# An antibody Fv against the Nop domain of Prp31

The target was the Nop domain of the U4/U6 small nuclear ribonucleoprotein Prp31 homolog from Arabidopsis thaliana.

Target sequence: IAPNLSAIVGSAVAAKLMGTAGGLSALAKMPACNVQVLGHKRKNLAGFSSATSQSRVGYLEQTEIYQSTPPGLQARAGRLVAAKSTLAARVDATRGDPLGISGKAFREEIRKKIEKWQE

Starting Fv, numbered sequentially along each chain: VH: QVQLQQSGPRLVRPSQTLSLTCAISGDSVSKSFTQWSWIRQSPSRGLEWLGRTVYLRKPSNDYAVSVKSRITVNPDTSRNQFTLQLNSVTPEDTALYYCARKARPSGSGVGAFDYWGQGTLVTVSS VL: QSALTQPASVSGSPGQSITISCTGTSSDIGRFDLVSWYQQHPDKAPKVLLYEVSKRASGVSSRFSGSKSGNTASLTISGLQAEDQADYHCSSNARGNRWVFGGGTKLTVL

This is the structural model for those sequences.
């Protein structure tokens, strides 16, 4: 289920995003900035700080793309992954690509942009 | 099939630099998103991740806080290998050193350390 | 020094089930679902059993299962067999693209 979204974030993160959003259709309707913060768990005093309240951790931090991106570029990468994930979720919500080809293309676009940022 | 072959000296004197090499066959050190790590093991501390290198266009390195000031991991695309340099060693750095690959098992998820080198026992002693 | 806490040893009899715990913090196990488990026999490199908390690596028996609650992950081995006698290590992602391991657990099959 959700093959295009899963091509970007993996099936485990895709399931978490859909579950937290209230389903694939709900996820497909979210702005990318809201998708970026799904799963944020900022609660304990060791990680609590007014200066770090904007360093939110969502499910997207668990993705291969995010984890392979240099730290200085991770904020940009997270926004890009969220944007492409929203597009992929919309394709999946309409059953518009059951083989996940659009999702793989989005993943490749993400990789190329991050590589360009390293130039 | 991916194989990791380690080489390097087994005895290093205190204050010197520990240097190990991990040669890769069946994969490429510059393959995007694949993480190449050094991990050591001692009876007192168990397994300890030391650092990694990962390519997109250029290598990006991340190191454990405990060794960050002393460690360098260098990929070498021409020889398809990556090295560990740990400076200013002490007897506390005596350990069995492994290189390992961390790769996604099914698409874009973060994977596991699925291939390991054979291990090199390095003793730091005068 | 291990960042994740495991019991030093556990034991069980053939056919029983055992559980090995791995406790971390809200910055690692509690933050990510990126726990992996490794089996290590004497004089051998570790071998991956589970990743992403509960997914089995290729060729790993369904007797091995994993779960996580809060800051604690668990490896359960059902139908314990003599060849399961080994060391077991947990690992988790930590912030800053770092990884941490537990101290390891020696499983003895009696």
């Amino acid at each position: 289920i959700a093959p295009n979204l899963s091509a970007i974030v993996g099936s485990a993160v895709a399931a978490k995003l859909m579950g937290t959003a209230g389903g694939l259709s709900a996820l497909a309707k979210m702005p990318a900035c809201n998708v970026q913060v799904l799963g944020h768990k900022r609660k304990n005093l060791a990680g609590f700080s007014s200066a770090t309240s904007q360093s939110r951790v969502g499910y997207l931090e668990q993705t291969e793309i995010y984890q392979s991106t240099p730290p200085g570029l991770q904020a940009r990468a997270g926004r890009l992954v969220a944007a492409k994930s929203t597009l992929a979720a919309r394709v999946d919500a309409t059953r518009g690509d059951p083989l996940g080809i659009s999702g793989k293309a989005f993943r490749e676009e993400i990789r190329k942009k991050i590589e360009k940022w390293q130039e | 099939q991916v194989q990791l072959q380690q080489s390097g000296p087994r005895l290093v004197r205190p204050s010197q630099t520990l240097s190990l090499t991990c040669a890769i066959s069946g994969d490429s050190v510059s393959k995007s998103f694949t993480q190449w790590s050094w991990i050591r093991q001692s009876p007192s501390r168990g397994l300890e991740w030391l650092g990694r290198t990962v390519y997109l266009r250029k290598p990006s390195n991340d190191y454990a806080v405990s060794v960050k000031s002393r460690i360098t991991v260098n990929p070498d695309t021409s020889r398809n290998q990556f090295t560990l340099q740990l400076n200013s060693v002490t007897p506390e750095d005596t350990a069995l050193y492994y290189c390992a690959r961390k790769a996604r098992p099914s698409g874009s998820g973060v994977g596991a350390f699925d291939y390991w080198g054979q291990g090199t026992l390095v003793t730091v002693s005068s | 020094q291990s960042a994740l806490t495991q019991p030093a040893s556990v034991s069980g009899s053939p056919g029983q089930s055992i559980t090995i715990s791995c406790t971390g913090t809200s910055s690692d196990i509690g933050r990510f679902d990126l726990v992996s488990w490794y089996q290590q026999h004497p004089d051998k490199a570790p071998k991956v059993l589970l990743y992403e908390v509960s997914k089995r690596a290729s060729g790993v028996s369904s007797r091995f299962s994993g779960s996580k609650s809060g800051n604690t992950a668990s490896l359960t081995i059902s139908g314990l067999q003599a060849e399961d006698q080994a060391d077991y290590h947990c690992s988790s992602n930590a912030r800053g693209n770092r990884w941490v391991f537990g101290g390891g657990t020696k499983l003895t099959v009696l």

Nothing was measured in a laboratory: all structures and outcomes were computed predictions.

## Heavy Leu56 to Thr, heavy Gly107 to Ser and light Asp33 to Thr

Applied to the starting Fv, these changes were predicted to be severely detrimental to binding. Heavy Leu56 had rested against target Ile114, light Asp33 had formed a salt bridge with target Lys16, and heavy Gly107 had made no lasting contact. The mutant could not be placed reliably on the target, and no single change could be blamed. The starting design remained the incumbent.

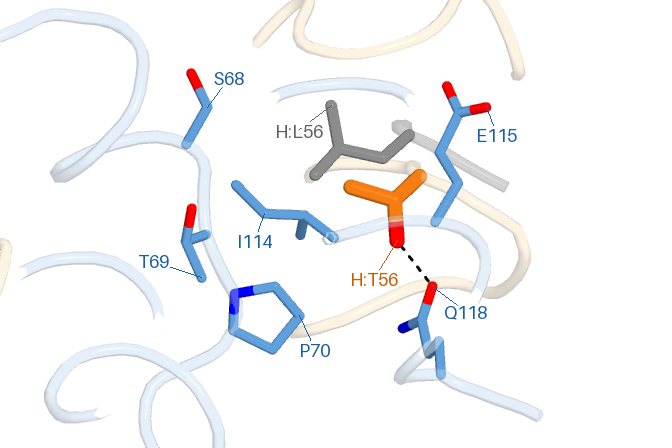
Heavy Leu56 to Thr, with the old side chain gray, the new one orange and target residues, including Ile114 and Gln118, blue. Each close-up shows one of several predicted models, with close polar atoms joined by dashes; only those that persist from model to model count as bonds in the text.

## Light Trp99 to Leu

As far as predicted binding went, this change was beneficial, and the mutant became the incumbent. Neither side chain at this CDR-L3 position engaged the target steadily. Elsewhere, heavy Phe33 reached target Ile114, and light Lys55 gained a hydrogen bond to target Ser11. Any effect was presumably indirect.

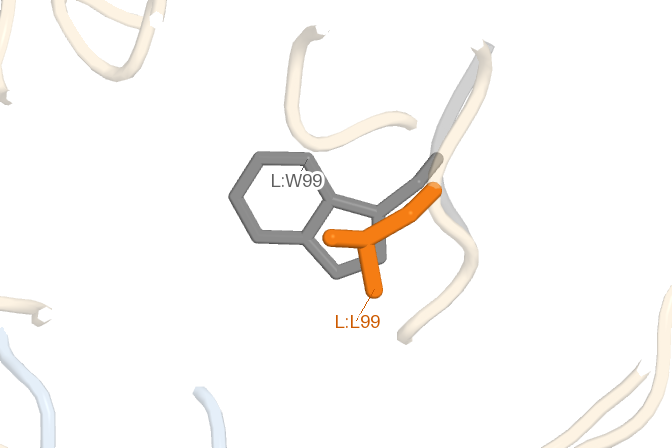
Light Trp99 to Leu, with no target residue near enough to be drawn.

## Heavy Arg57 to Ser

This change left predicted affinity about the same and was not kept. In CDR-H2, serine gave up the salt bridge to target Glu119 but still touched Glu115, and its backbone hydrogen bond moved from target Gln118 to Glu115. The charge pair appeared dispensable, as those exposed to water often are.

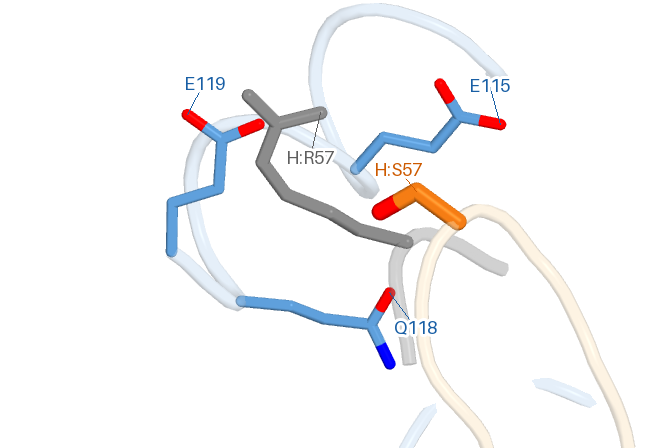
Heavy Arg57 to Ser, beside target Glu115, Gln118 and Glu119.

## Heavy Arg57 to His, light Arg31 to Gln and light Asn93 to Gln

Applied to the incumbent, this set was predicted to be neutral for binding. Heavy His57 lost the salt bridge but preserved the backbone hydrogen bond to target Gln118. Light Gln31 hydrogen-bonded to target Glu61 and Gln62, where arginine had only grazed the surface, while light Gln93 touched target Gln67 without asparagine's hydrogen bond. Gains and losses may have cancelled, and the incumbent stood.

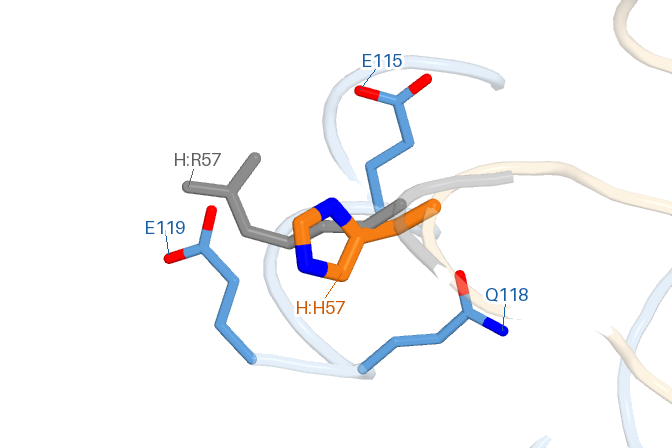
Heavy Arg57 to His, beside target Glu115, Gln118 and Glu119.

## Heavy Arg57 to Ser, heavy Ser108 to Gly and light Leu99 to Trp

For modelled binding, the combination was neutral, and it was set aside. Heavy Ser57 again lacked the salt bridge, though it hydrogen-bonded to target Gln118, and heavy position 108 only brushed target Gly10 with either residue. Restoring light Trp99 brought no evident penalty in this company, so leucine's advantage may have depended on its context.

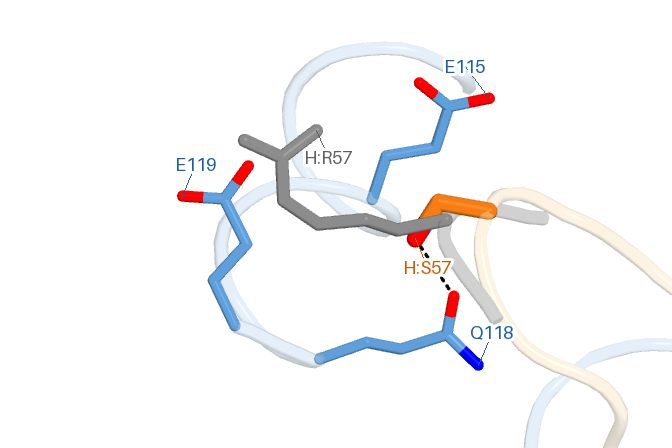
Heavy Arg57 to Ser, with target Glu115, Gln118 and Glu119.

## Heavy Leu56 to Gln, heavy Arg57 to Asn and light Phe32 to Asn

These changes kept computed affinity essentially level and were not adopted. Heavy Gln56 replaced packing against target Gln118 with a hydrogen bond, heavy Asn57 retained only the contact with target Glu115, and light Asn32 settled against target Gln62. The tip of CDR-H2 seemed to accept polar side chains of several kinds.

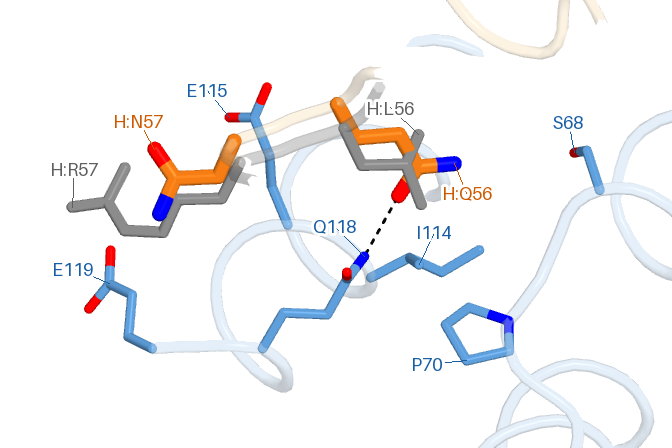
Heavy Leu56 to Gln and Arg57 to Asn, near target Ile114, Glu115, Gln118 and Glu119.

## Light Glu52 to Tyr

In this binder, the change was predicted to benefit binding, and it was carried forward. Glutamate in CDR-L2 had scarcely reached target Ala12, whereas tyrosine lay against it. An aromatic ring offers an alanine methyl group more nonpolar surface than a carboxylate does, which may have helped in this background.

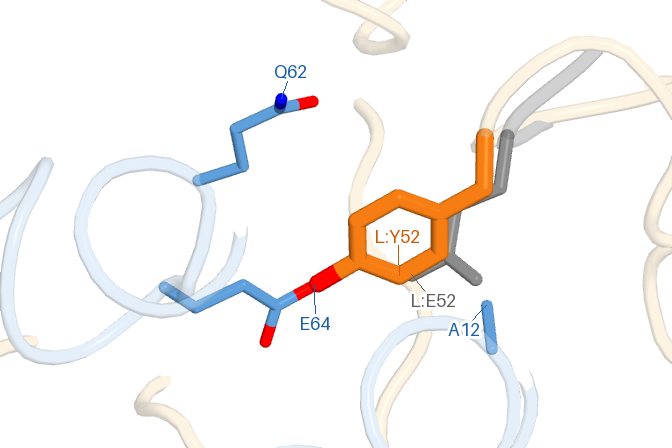
Light Glu52 to Tyr, near target Ala12, Gln62 and Glu64.

## Heavy Gln35 to Arg

As far as predicted binding went, this CDR-H1 change was neutral. Arginine kept the hydrogen bond to target Ser68 and added a salt bridge to target Glu64. The Fv shifted, however, and light Arg31 and Phe32 lost their hold on target Val57. The local gain was perhaps offset across the interface, and the incumbent stayed.

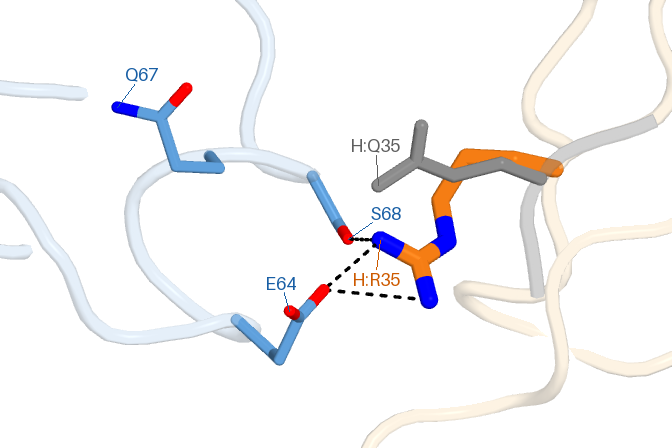
Heavy Gln35 to Arg, near target Glu64, Gln67 and Ser68.

## Heavy Lys58 to Arg

This exchange left expected affinity much as it was and was not retained. Both residues hydrogen-bonded through their backbone to target Gln118. With the positive charge and that main-chain bond conserved, there was probably little to distinguish them.

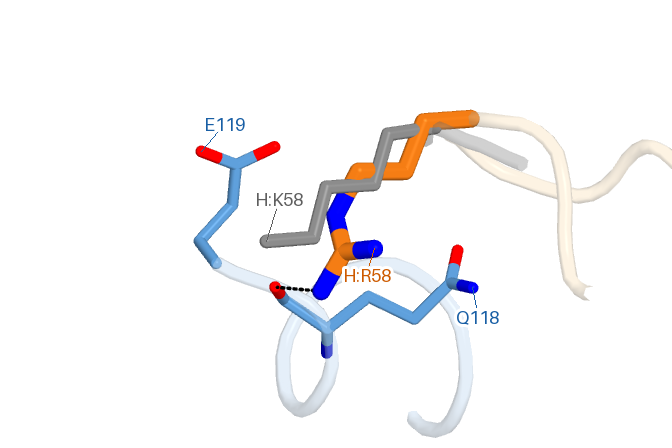
Heavy Lys58 to Arg, beside target Gln118 and Glu119.

## Heavy Pro105 to Tyr

Applied to the incumbent, this CDR-H3 change was predicted to be detrimental to binding and was dropped. Proline had no stable target contact, while tyrosine hydrogen-bonded to the backbone of target Ser6 and met Gly10 and Glu64. Yet the pose moved, and the light chain's contacts with target Val57 were lost. Proline restricts its backbone and may have served by shaping the loop.

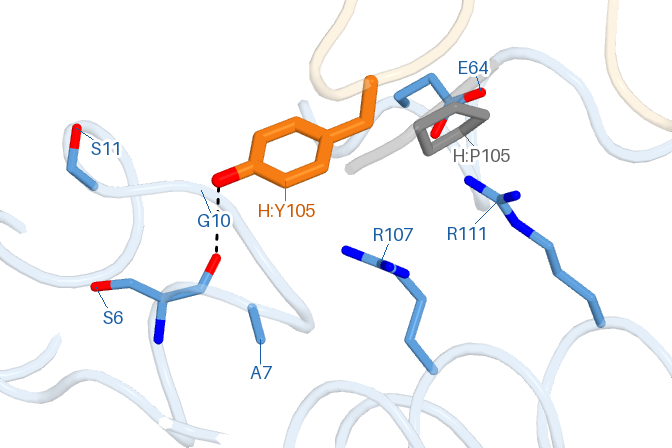
Heavy Pro105 to Tyr, among target residues including Ser6, Gly10 and Glu64.

## Heavy Ser60 to Tyr

In terms of modelled binding, the change was neutral, and the incumbent held. Serine had touched target Pro70. Tyrosine spread across target Ser68, Thr69 and Pro70 and hydrogen-bonded to the backbone there, while heavy Arg57 lost its packing against target Glu119. The contacts did not explain why the broader footprint earned nothing.

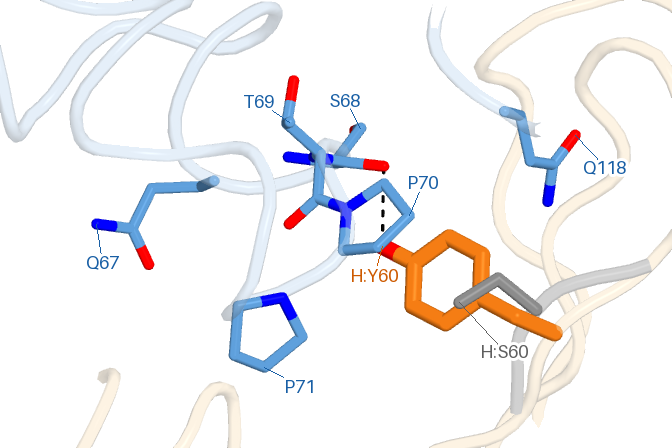
Heavy Ser60 to Tyr, near target Ser68, Thr69 and Pro70.

## Heavy Arg104 to Tyr, light Gly30 to Gln and light Leu34 to Tyr

Together these changes lowered predicted affinity sharply and were discarded. Each nevertheless added contact: heavy Tyr104 leaned on target Glu64, light Gln30 hydrogen-bonded to target Gln54, and light Tyr34 bonded to the backbone of target Gln62 and Thr63. Removing a positive charge near target Glu64, losing glycine's flexibility or crowding the leucine site could each have been costly, but this mutant could not separate them.

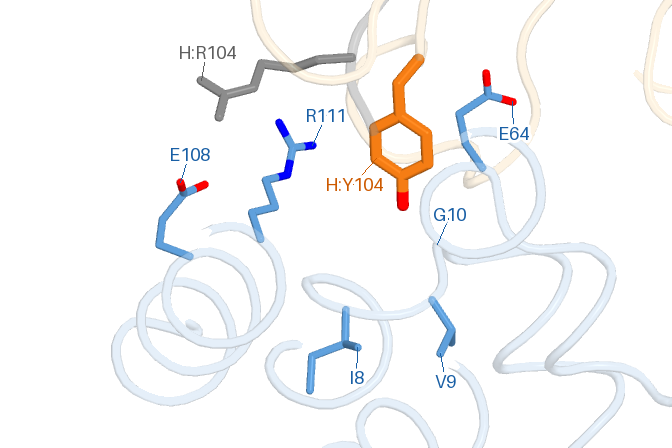
Heavy Arg104 to Tyr, near target Val9, Gly10, Glu64 and Arg111.

## Light Leu34 to Gln

Made in the incumbent, this CDR-L1 change was predicted to harm binding and was not kept. Leucine had lain against target Gln62 and Gln67. Glutamine hydrogen-bonded to the backbone of the former but let go of the latter, and the pose shifted, parting light Arg31 from target Val57. A compact nonpolar side chain seemed to suit this site, perhaps by covering the methylene groups of the target's glutamines.

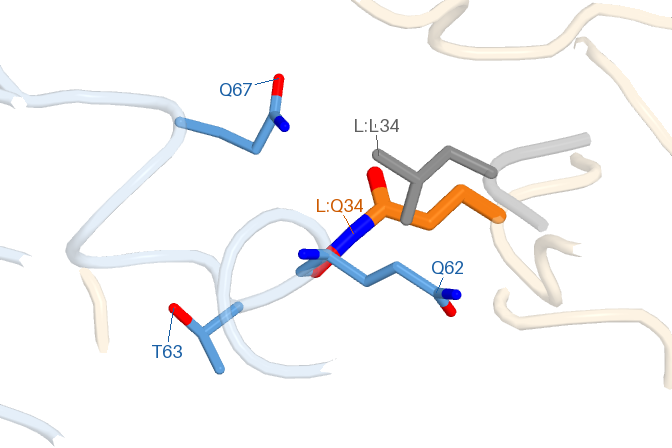
Light Leu34 to Gln, beside target Gln62, Thr63 and Gln67.

## Heavy Phe33 to Val, heavy Lys58 to His and light Asn97 to Thr

As far as predicted binding went, this set was strongly detrimental, and no dependable model of the complex emerged. Heavy Phe33 had nestled among target Ile65, Ser68, Arg111 and Ile114, heavy Lys58 had held target Gln118, and light Asn97 had hydrogen-bonded to target Gln74 and the Thr69 backbone. With several sites disturbed at once, the loss could not be apportioned. The incumbent remained.

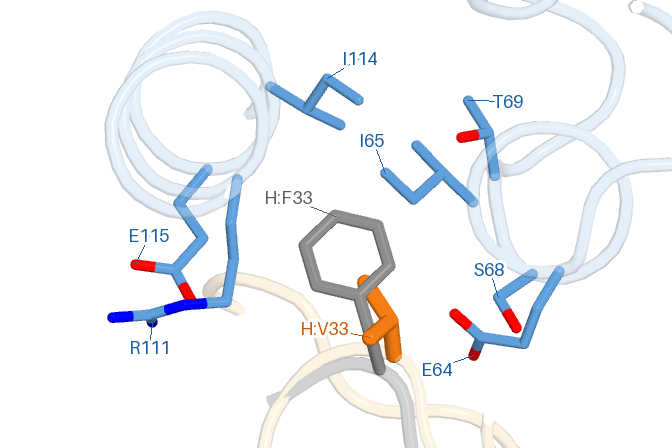
Heavy Phe33 to Val, among target Ile65, Ser68, Arg111 and Ile114.

## Heavy Phe33 to Tyr

This CDR-H1 change lowered computed affinity and was rejected. The ring still met target Ile65 and Ser68, but exchanged Arg111 and Ile114 for Glu64 and Arg107. The Fv moved, and heavy Arg57 lost its backbone hydrogen bond to target Gln118. The partly nonpolar site probably accommodated the added hydroxyl poorly.

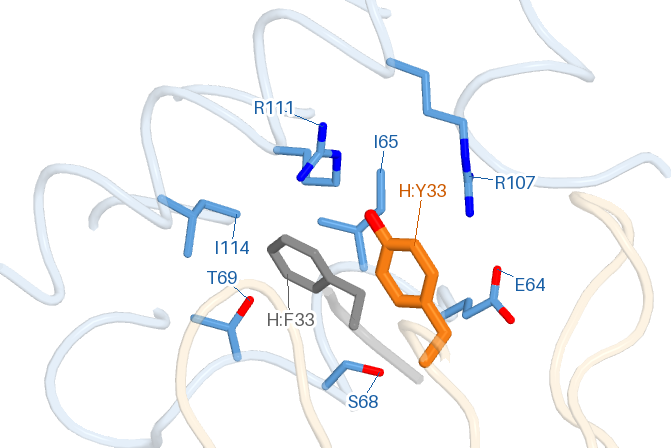
Heavy Phe33 to Tyr, among target Glu64, Ile65, Ser68, Arg107, Arg111 and Ile114.

## Heavy Lys102 to Tyr, heavy Ser106 to Glu and light Phe32 to Tyr

Applied together, these changes were predicted to be beneficial for binding, and all entered the incumbent. Neither CDR-H3 position touched the target consistently before or after, and light Tyr32 rested on target Val57 as phenylalanine had. Heavy Arg57 gained packing against target Gln118. The contacts explained little of the gain, and no change could be credited alone.

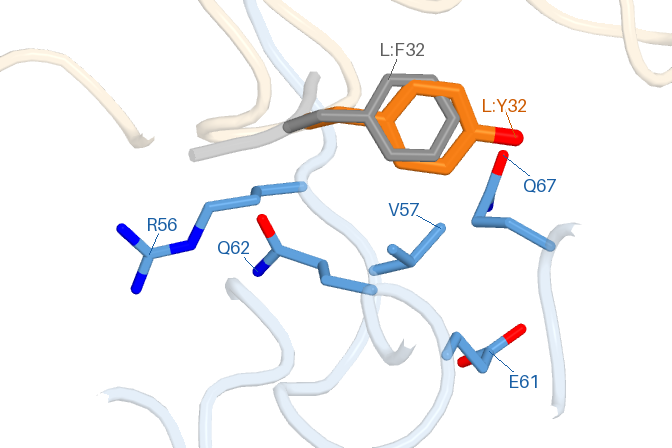
Light Phe32 to Tyr, near target Arg56, Val57 and Gln62.

## Light Tyr52 to Glu

For predicted binding, this reversion was neutral, so tyrosine stayed. Glutamate gave up the ring's packing against target Ala12 and Lys16, but the pose shifted, and heavy Gly109 and Val110 engaged target Glu64. Those contacts may have compensated, suggesting that tyrosine's earlier advantage depended on the surrounding sequence.

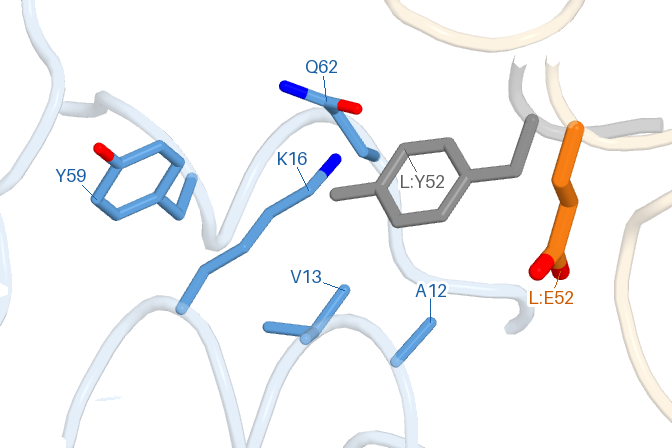
Light Tyr52 to Glu, near target Ala12, Val13 and Lys16.

## Heavy Ala103 to Arg

This CDR-H3 change reduced predicted affinity and was not adopted. Like alanine, arginine only skimmed target Glu64, forming no salt bridge. Farther away, heavy Arg57 lost its contacts with target Gln118 and its packing against Glu119. The extra bulk may have disturbed neighbouring loops without finding a partner for its charge.

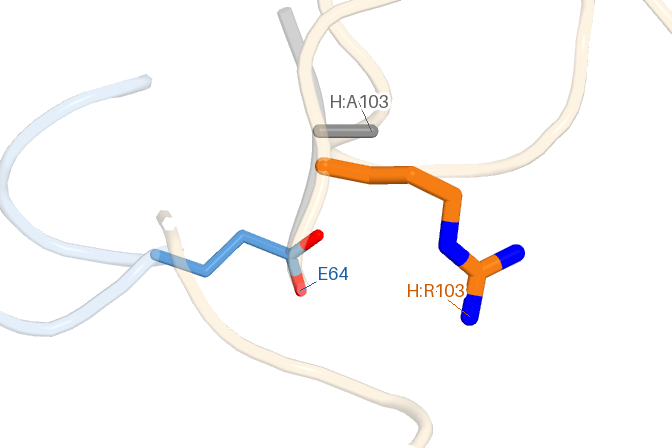
Heavy Ala103 to Arg, beside target Glu64.

## The resulting design and the target's preferences

The best design carried heavy Lys102 to Tyr and Ser106 to Glu, with light Phe32 to Tyr, Glu52 to Tyr and Trp99 to Leu. It was predicted to bind far better than the starting Fv, and its interface was modelled with confidence.

Final Fv: VH: QVQLQQSGPRLVRPSQTLSLTCAISGDSVSKSFTQWSWIRQSPSRGLEWLGRTVYLRKPSNDYAVSVKSRITVNPDTSRNQFTLQLNSVTPEDTALYYCARYARPEGSGVGAFDYWGQGTLVTVSS VL: QSALTQPASVSGSPGQSITISCTGTSSDIGRYDLVSWYQQHPDKAPKVLLYYVSKRASGVSSRFSGSKSGNTASLTISGLQAEDQADYHCSSNARGNRLVFGGGTKLTVL

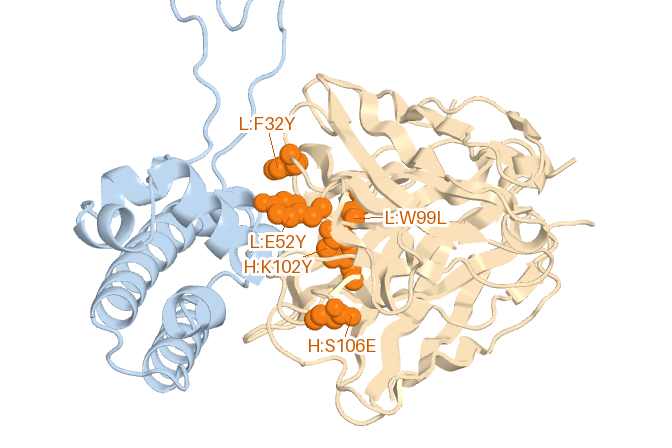
The whole final complex, with the target pale blue, the binder pale orange and the side chains that differ from the start as orange spheres.

The predictions favored an interface centred on the target's Gln62 to Ser68 stretch. Heavy position 33 did best with phenylalanine against target Ile65 and Ile114, and light position 34 with leucine across target Gln62 and Gln67. Polar residues surrounded them: heavy Arg52 and light Asn93 hydrogen-bonded to target Gln67, light Asn97 bonded to target Thr69 and Gln74, and heavy Arg104 paired with target Glu64, although none of these was changed alone.

At the edges, the favored pose set light Arg31 and an aromatic light residue 32 against target Val57, and the backbone of heavy Gly107 to Gly109 against target Ser11, Ala12 and Glu64. Light Tyr52 and Leu99 were preferred, though not in every background. Heavy positions 56 to 58 and 60 tolerated various polar side chains, and the salt bridge to target Glu119 appeared optional.

The predictions argued against adding polarity at heavy Phe33 or light Leu34, and against bulky replacements for heavy Ala103 or Pro105. They favored preserving the central packing and the overall pose over adding hydrogen bonds or salt bridges that drew the light chain away from target Val57.